# A minibinder against a Flammeovirga Crp-type protein

The target was an HTH crp-type domain-containing protein from Flammeovirga, possibly a single domain of it.

Target sequence: MKNNIEHFIQNSFPTLPADHPLKQEFLDVGELISIDEGEFLIDLNEEMTFVPIVTNGVLKVTREDDEGNELFLYYLEYGETCTISMMYQESAVRVTAEEKSLVYKVPLTKINDWMARFPEWRDFVMHAYKVRFDGLLRAIDELAFKKMDERLINYLQKVRDIKGTDLLHISHSEIALNLNTSREVISRLLKQLEKIGKVKLGRNKVELLA

Starting binder: MSEREELKREIKEQLASLKDSAKDYPELSRLIDEIIEEIDRVESEKELHRVLMKAIDDIYEVFYRESQ

Co-folded model of the target and the binder:
Amino acid sequence: MKNNIEHFIQNSFPTLPADHPLKQEFLDVGELISIDEGEFLIDLNEEMTFVPIVTNGVLKVTREDDEGNELFLYYLEYGETCTISMMYQESAVRVTAEEKSLVYKVPLTKINDWMARFPEWRDFVMHAYKVRFDGLLRAIDELAFKKMDERLINYLQKVRDIKGTDLLHISHSEIALNLNTSREVISRLLKQLEKIGKVKLGRNKVELLA
Amino acid sequence: MSEREELKREIKEQLASLKDSAKDYPELSRLIDEIIEEIDRVESEKELHRVLMKAIDDIYEVFYRESQ
């Protein structure tokens, strides 16, 4: 599947001529492999001699916590690479195929050589970092949002217990203030709770159900 | 401003946004502060690459551990 790699190179470095040393070396030094769903590309504590670049499919990157439980970190998709392997020499992560995938393996020594020689390669690597940071921000926002849902339910139940009634005379803005969040977040969460039958909403009123 | 210094600024801005979203995760917040300080001390592209590679995976690990 050499056409897959040529396509990847053209998409990644469209302004470089076909005979540019980066493109030539990229084609010459790497190995394209196919990995079936559930197979390991990299296991924990393996000596790292290559950096994988995903050209088709999806890989999953995980670690083990101190108790031996698997901890999910992130997915790798088209054009992405596992950045941790370049640092540690031995893998601190496990990389598995989430679906059948094509991976281009590039020798680690060439990766380091290219960082010194080619600004276009440095840009590619720095873009990979930006993608990872954007993914982190989205993941944290999602979990903070779910945690706020739990905080909202707990707060409403506390107010019910204090007031001694299931019908709470409180505005969305007052709830948001007490939970250190925006009115818009509270309004969205309350609508979700109403949709699943946990509350009934009225003007400046929230009635706890069930 | 050099390309390295512009990238440092952009990454620090993303880390600051991440810290703001992570207010309820004190261990993650401390890690982010340490990473920002380390980035500030970086004076070469090779060292920046090393710091960023480690930081990404460490942040993911700490976030998921602390959020469970």

All structures and binding outcomes here were predicted by a model, and none was measured in an assay. The starting design, a 68-residue helical minibinder, had no reliable placement on the target. A script chose the swaps, and each step was made on the working design, the best so far, and compared with it.

## The binder's loop and helices

Y25→R, in a binder loop, gave a worse predicted binder. Neither version could be placed reliably, so contacts offered no explanation.

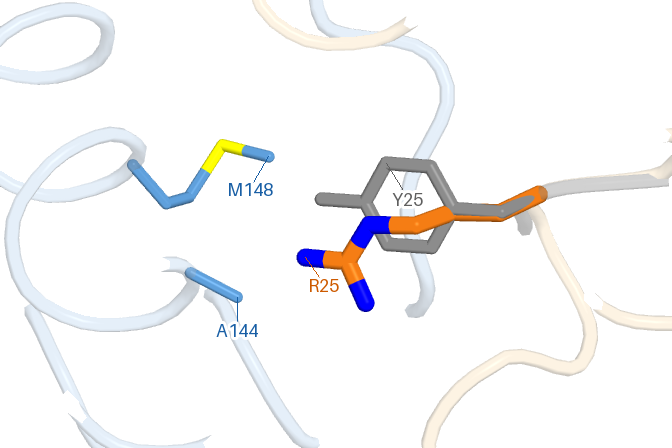
Y25→R near target A144 and M148, with the old binder overlaid on the new pose (old side chain gray, new orange, target residues blue). Throughout, dashed lines are the polar contacts of just the one model drawn; some don't hold up in repeat predictions, and the text doesn't count them.

Introduced into helix 3, L48→M, M53→E and E61→A produced a loss in predicted binding. The pose stayed uncertain, leaving the cause unknown.

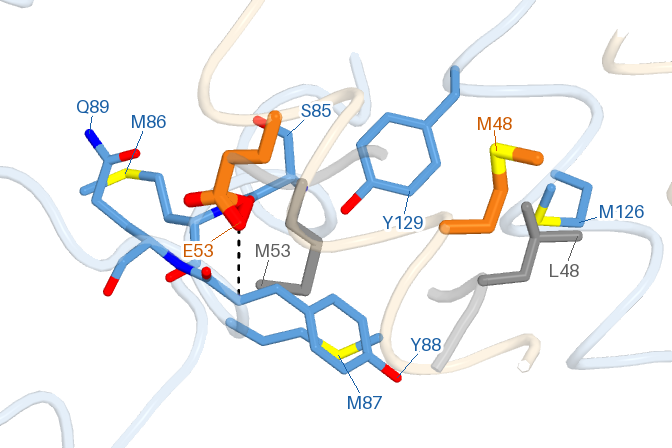
M53→E and L48→M with target S85 through Q89, M126 and Y129.

L15→F in helix 1 favored predicted binding and was kept. A credible pose appeared, with the new ring against target Y129 and F133. It probably filled this aromatic patch better than leucine could.

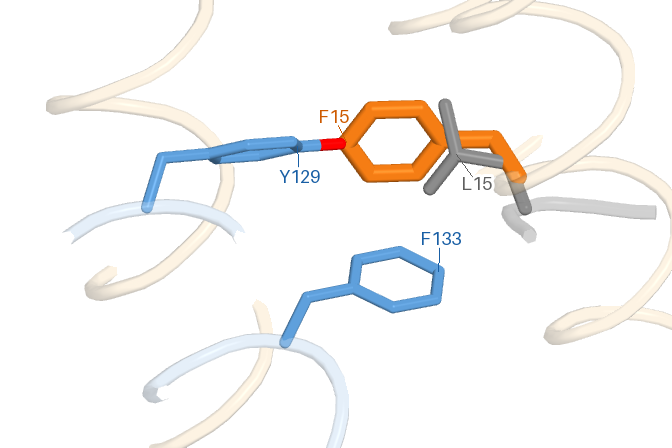
L15→F with target Y129 and F133.

With S67→P, near the end of helix 3, computed binding was greatly reduced. Serine had only grazed target L143, yet the pose became unreliable. Proline lacks a backbone NH and may have disturbed the helix end.

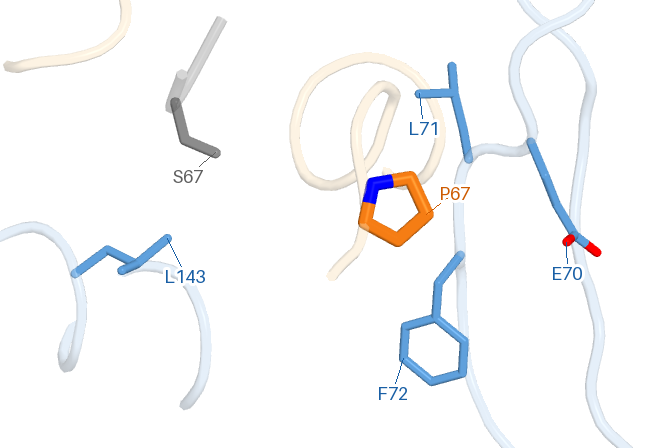
S67→P overlaid on the earlier pose, with target E70, L71, F72 and L143.

## The target's aromatic patch

Q14→I and F15→T in helix 1, with K54→I and Y64→F in helix 3, made a far worse predicted binder, with no dependable pose. Binder Q14 had hydrogen-bonded to target Y129 and, like F15, lain against target F133. Binder K54 had rested on target Y88, while Y64 brushed target L71 and F72. Losing the F15 ring was a plausible cause, though not isolated.

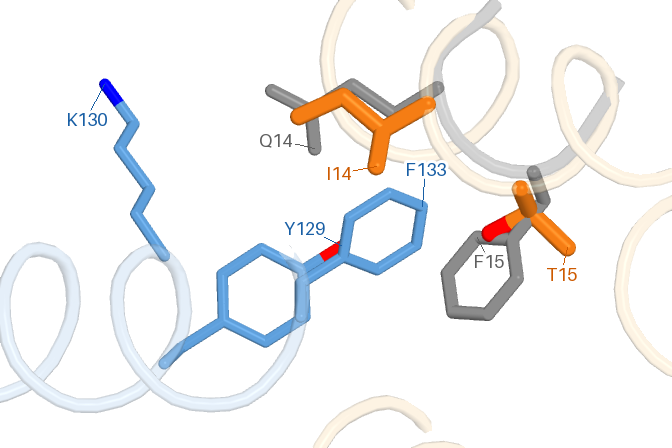
Q14→I and F15→T overlaid on the earlier pose, with target Y129, K130 and F133.

F15→S alone produced a large loss in predicted binding, and the pose again became uncertain. Serine could not replace the ring's packing on target Y129 and F133. Leucine, threonine and serine had all left the binder unplaced, suggesting that this position needed a large aromatic group.

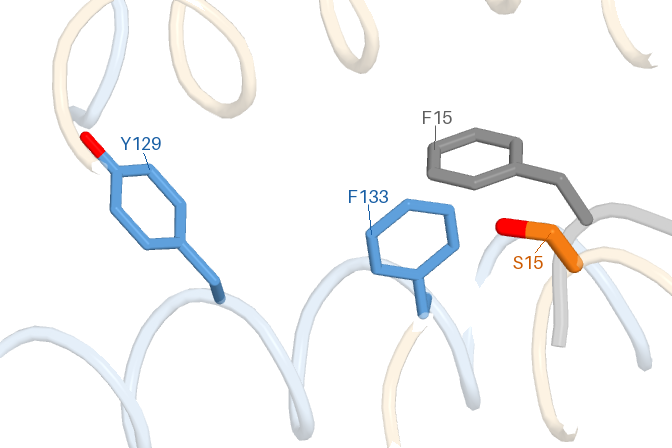
F15→S with target Y129 and F133.

## Along helix 3

K46→M and M53→G together favored modelled binding and were carried forward. Binder K46 had no stable partner, whereas methionine lay against target N112 and M115. Binder M53 had pressed on target M87 and Y129, while glycine only skimmed Y129. Either the added nonpolar contact or the reduced bulk could have helped.

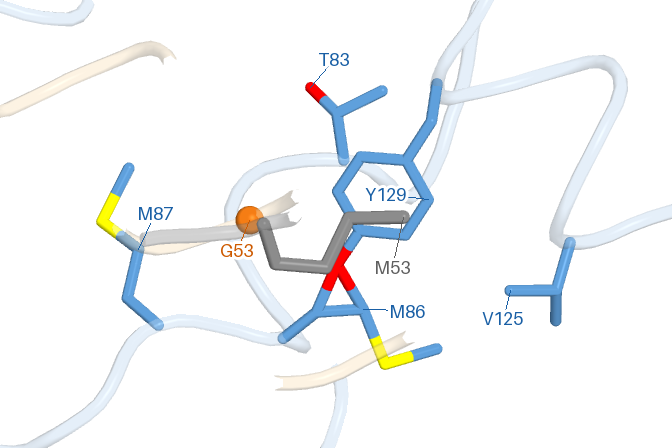
M53→G with target T83, M86, M87, V125 and Y129.

With Y64→R, predicted binding improved, and the swap was retained. Tyrosine had rested on target L71. Arginine stretched along the target strand at L71, F72 and L73 and hydrogen-bonded to the L73 backbone, so its reach and donor groups probably suited this site. Binder Y60 and F63 gained packing on target R132 and L136, respectively, while binder L18, H49 and I56 lost contacts.

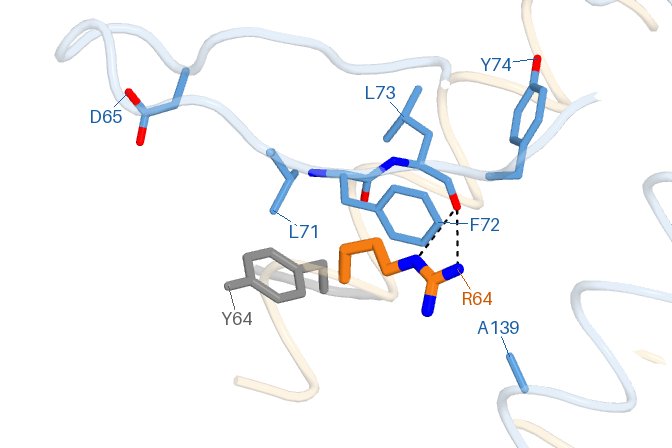
Y64→R with target D65, L71 through Y74 and A139.

I11→V, R50→Y, E61→Y and R65→A left predicted binding about the same and were not adopted. Binder V11 loosened the contact with target M126, while Y50 settled more firmly on target M87. Y61 traded a salt bridge to target R63 for wider packing that included target D65. A65 lost D65 and barely reached target L71. Gains and losses may have cancelled.

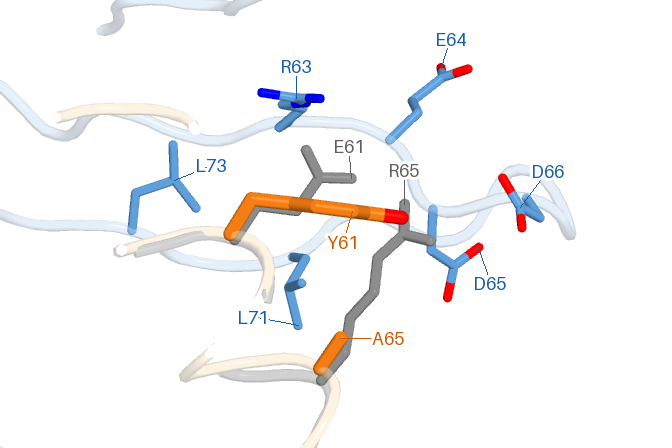
E61→Y and R65→A with target R63 through D66, L71 and L73.

## Charged and polar positions

Introduced together, I11→R, Y25→K, R50→Y and D58→M produced a large loss in computed binding and left no reliable pose. Binder I11 had packed on target M126, and binder D58 had paired with target R63, while Y25 and R50 made only light contacts. A charge beside M126 or the lost salt bridge could have been responsible.

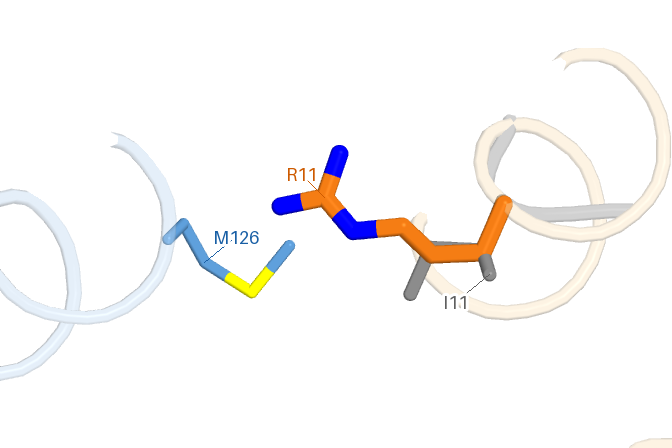
I11→R overlaid on the earlier pose, with target M126.

S21→A in helix 1 and E45→I in helix 3 favored predicted binding and joined the working design. Alanine kept serine's light contact with target L137 and I140, nonpolar neighbors that may suit it better, but no longer reached target D141. I45 gave up a salt bridge to target R122, which binder E3 took over. Binder I56 regained target F133.

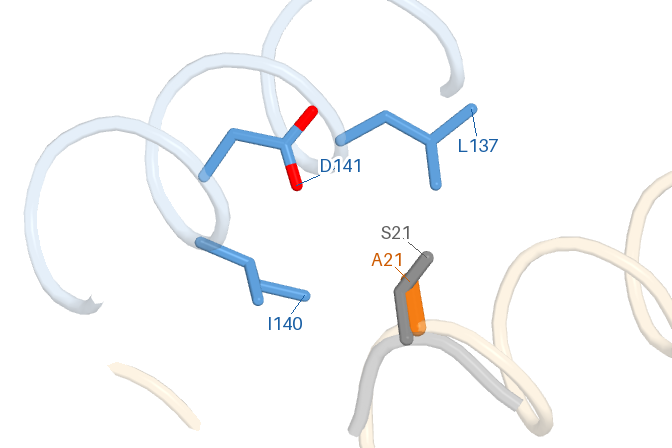
S21→A with target L137, I140 and D141.

With I56→V, E61→T and R65→I, modelled binding improved, and all were kept. The smaller V56 added target Y74 and Y129 to the existing contacts with I84, R132 and F133, perhaps by seating more closely. T61 still touched target R63, and I65 stayed on target L71. Binder positions 58 and 61 both lost salt bridges to R63, while binder E10 gained one to target K130.

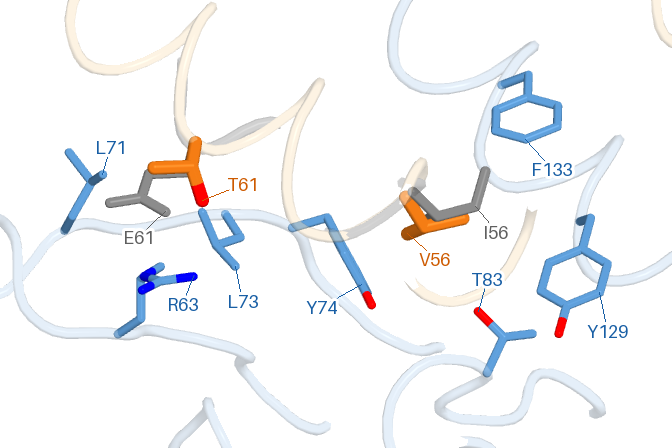
I56→V and E61→T with target R63, L71, L73, Y74, T83, Y129 and F133.

## Where helices 1 and 3 meet the target

L7→F, E10→T and G53→Y gave a far worse predicted binder. Binder F7 added target R122 to its M126 contact, and Y53 pressed on target T83, M87 and Y129, where glycine had hardly touched. But T10 lost the salt bridge to target K130, and binder I11 and Q14 also left K130. The added bulk may have pushed helix 1 out of place.

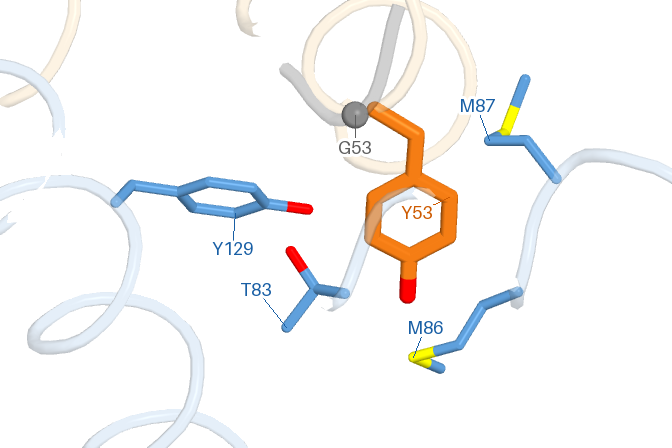
G53→Y with target T83, M86, M87 and Y129.

I11→V, A21→F, K54→L and Y60→W produced a loss in predicted binding. Binder F21 spread from target I140 onto L137 and D141, while position 54 stayed peripheral. W60 reached target G135 and A139 but lost packing on R132 and a hydrogen bond to the L136 backbone. Binder V11, E10 and Q14 all let go of target K130, which may have outweighed the new contacts.

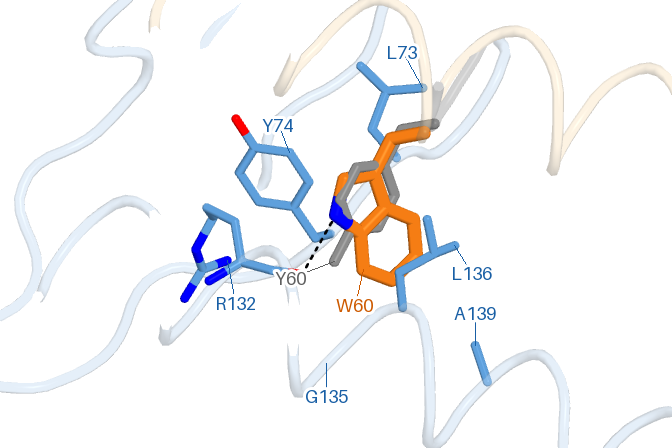
Y60→W with target L73, Y74, R132, G135, L136 and A139.

I11→F, D57→L, I59→L and Y60→F favored computed binding and were carried forward. Binder F11 covered target M126, Y129, K130 and F133, where isoleucine had held only K130. L57 exchanged a salt bridge with target R63 for packing on R63 and Y88, keeping I84. L59 stayed on target F133 and L136. F60 preserved tyrosine's packing on target L73, Y74, R132 and L136 without its hydrogen bonds. Broader nonpolar coverage probably helped, though no swap was isolated.

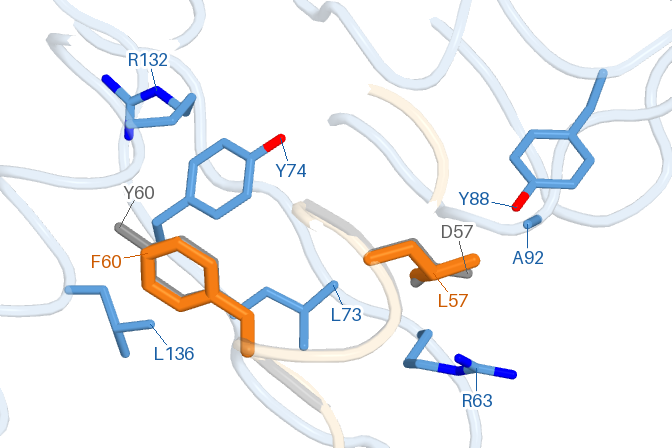
Y60→F and D57→L with target R63, L73, Y74, Y88, A92, R132 and L136.

With F11→Q, R50→V and F60→T, predicted binding was reduced. Binder Q11 hydrogen-bonded to target Y129 but lost the ring's other partners, T60 retained only target L73, and position 50 remained marginal. Binder E10 and Q14 also lost polar links to target K130. Removing the rings was the likeliest cause.

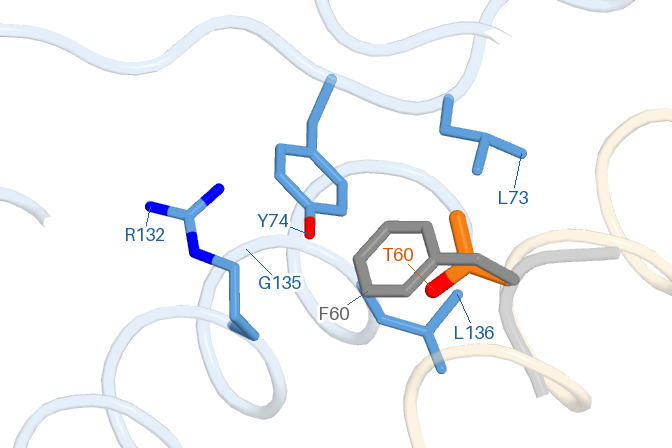
F60→T with target L73, Y74, R132, G135 and L136.

## The whole interface

The best design came from the step that introduced F11, L57, L59 and F60. It had a confident pose and was predicted to bind far better than the start.

Final binder: MSEREELKREFKEQFASLKDAAKDYPELSRLIDEIIEEIDRVESIMELHRVLGKAVLDLFTVFRIESQ

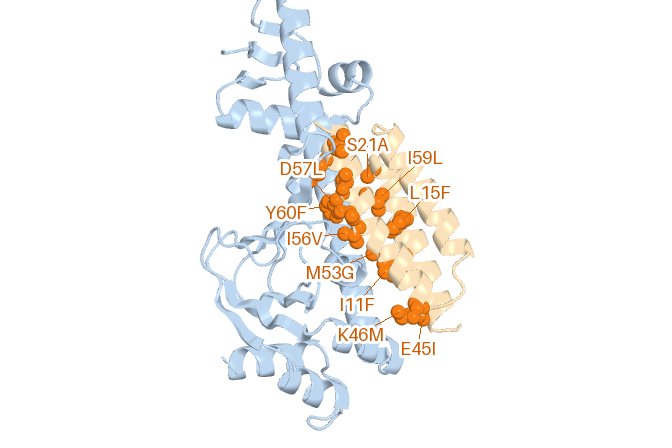
The final complex, with the target pale blue, the binder pale orange and side chains that differ from the start as orange spheres.

The predictions favored nonpolar coverage of the target helix from M126 to L143, centered on Y129 and F133. Binder positions 11, 15 and 60 did best with phenylalanine, surrounded by aliphatic residues at 18, 52, 56, 57 and 59 and another ring at 63. Polar contacts bordered this core: binder R64 bonded to the target backbone at F72 and L73, E10 and Q14 held target K130, and E3 paired with target R122. Only F15 and R64 were shown to help as single swaps.

The predictions argued against small polar residues at binder position 15, arginine at 25 and proline at 67. Less certainly, because those swaps came in groups, they disfavored a bulky side chain at 53, polar replacements for the rings at 11 and 60, and changes that pulled helix 1 away from target K130.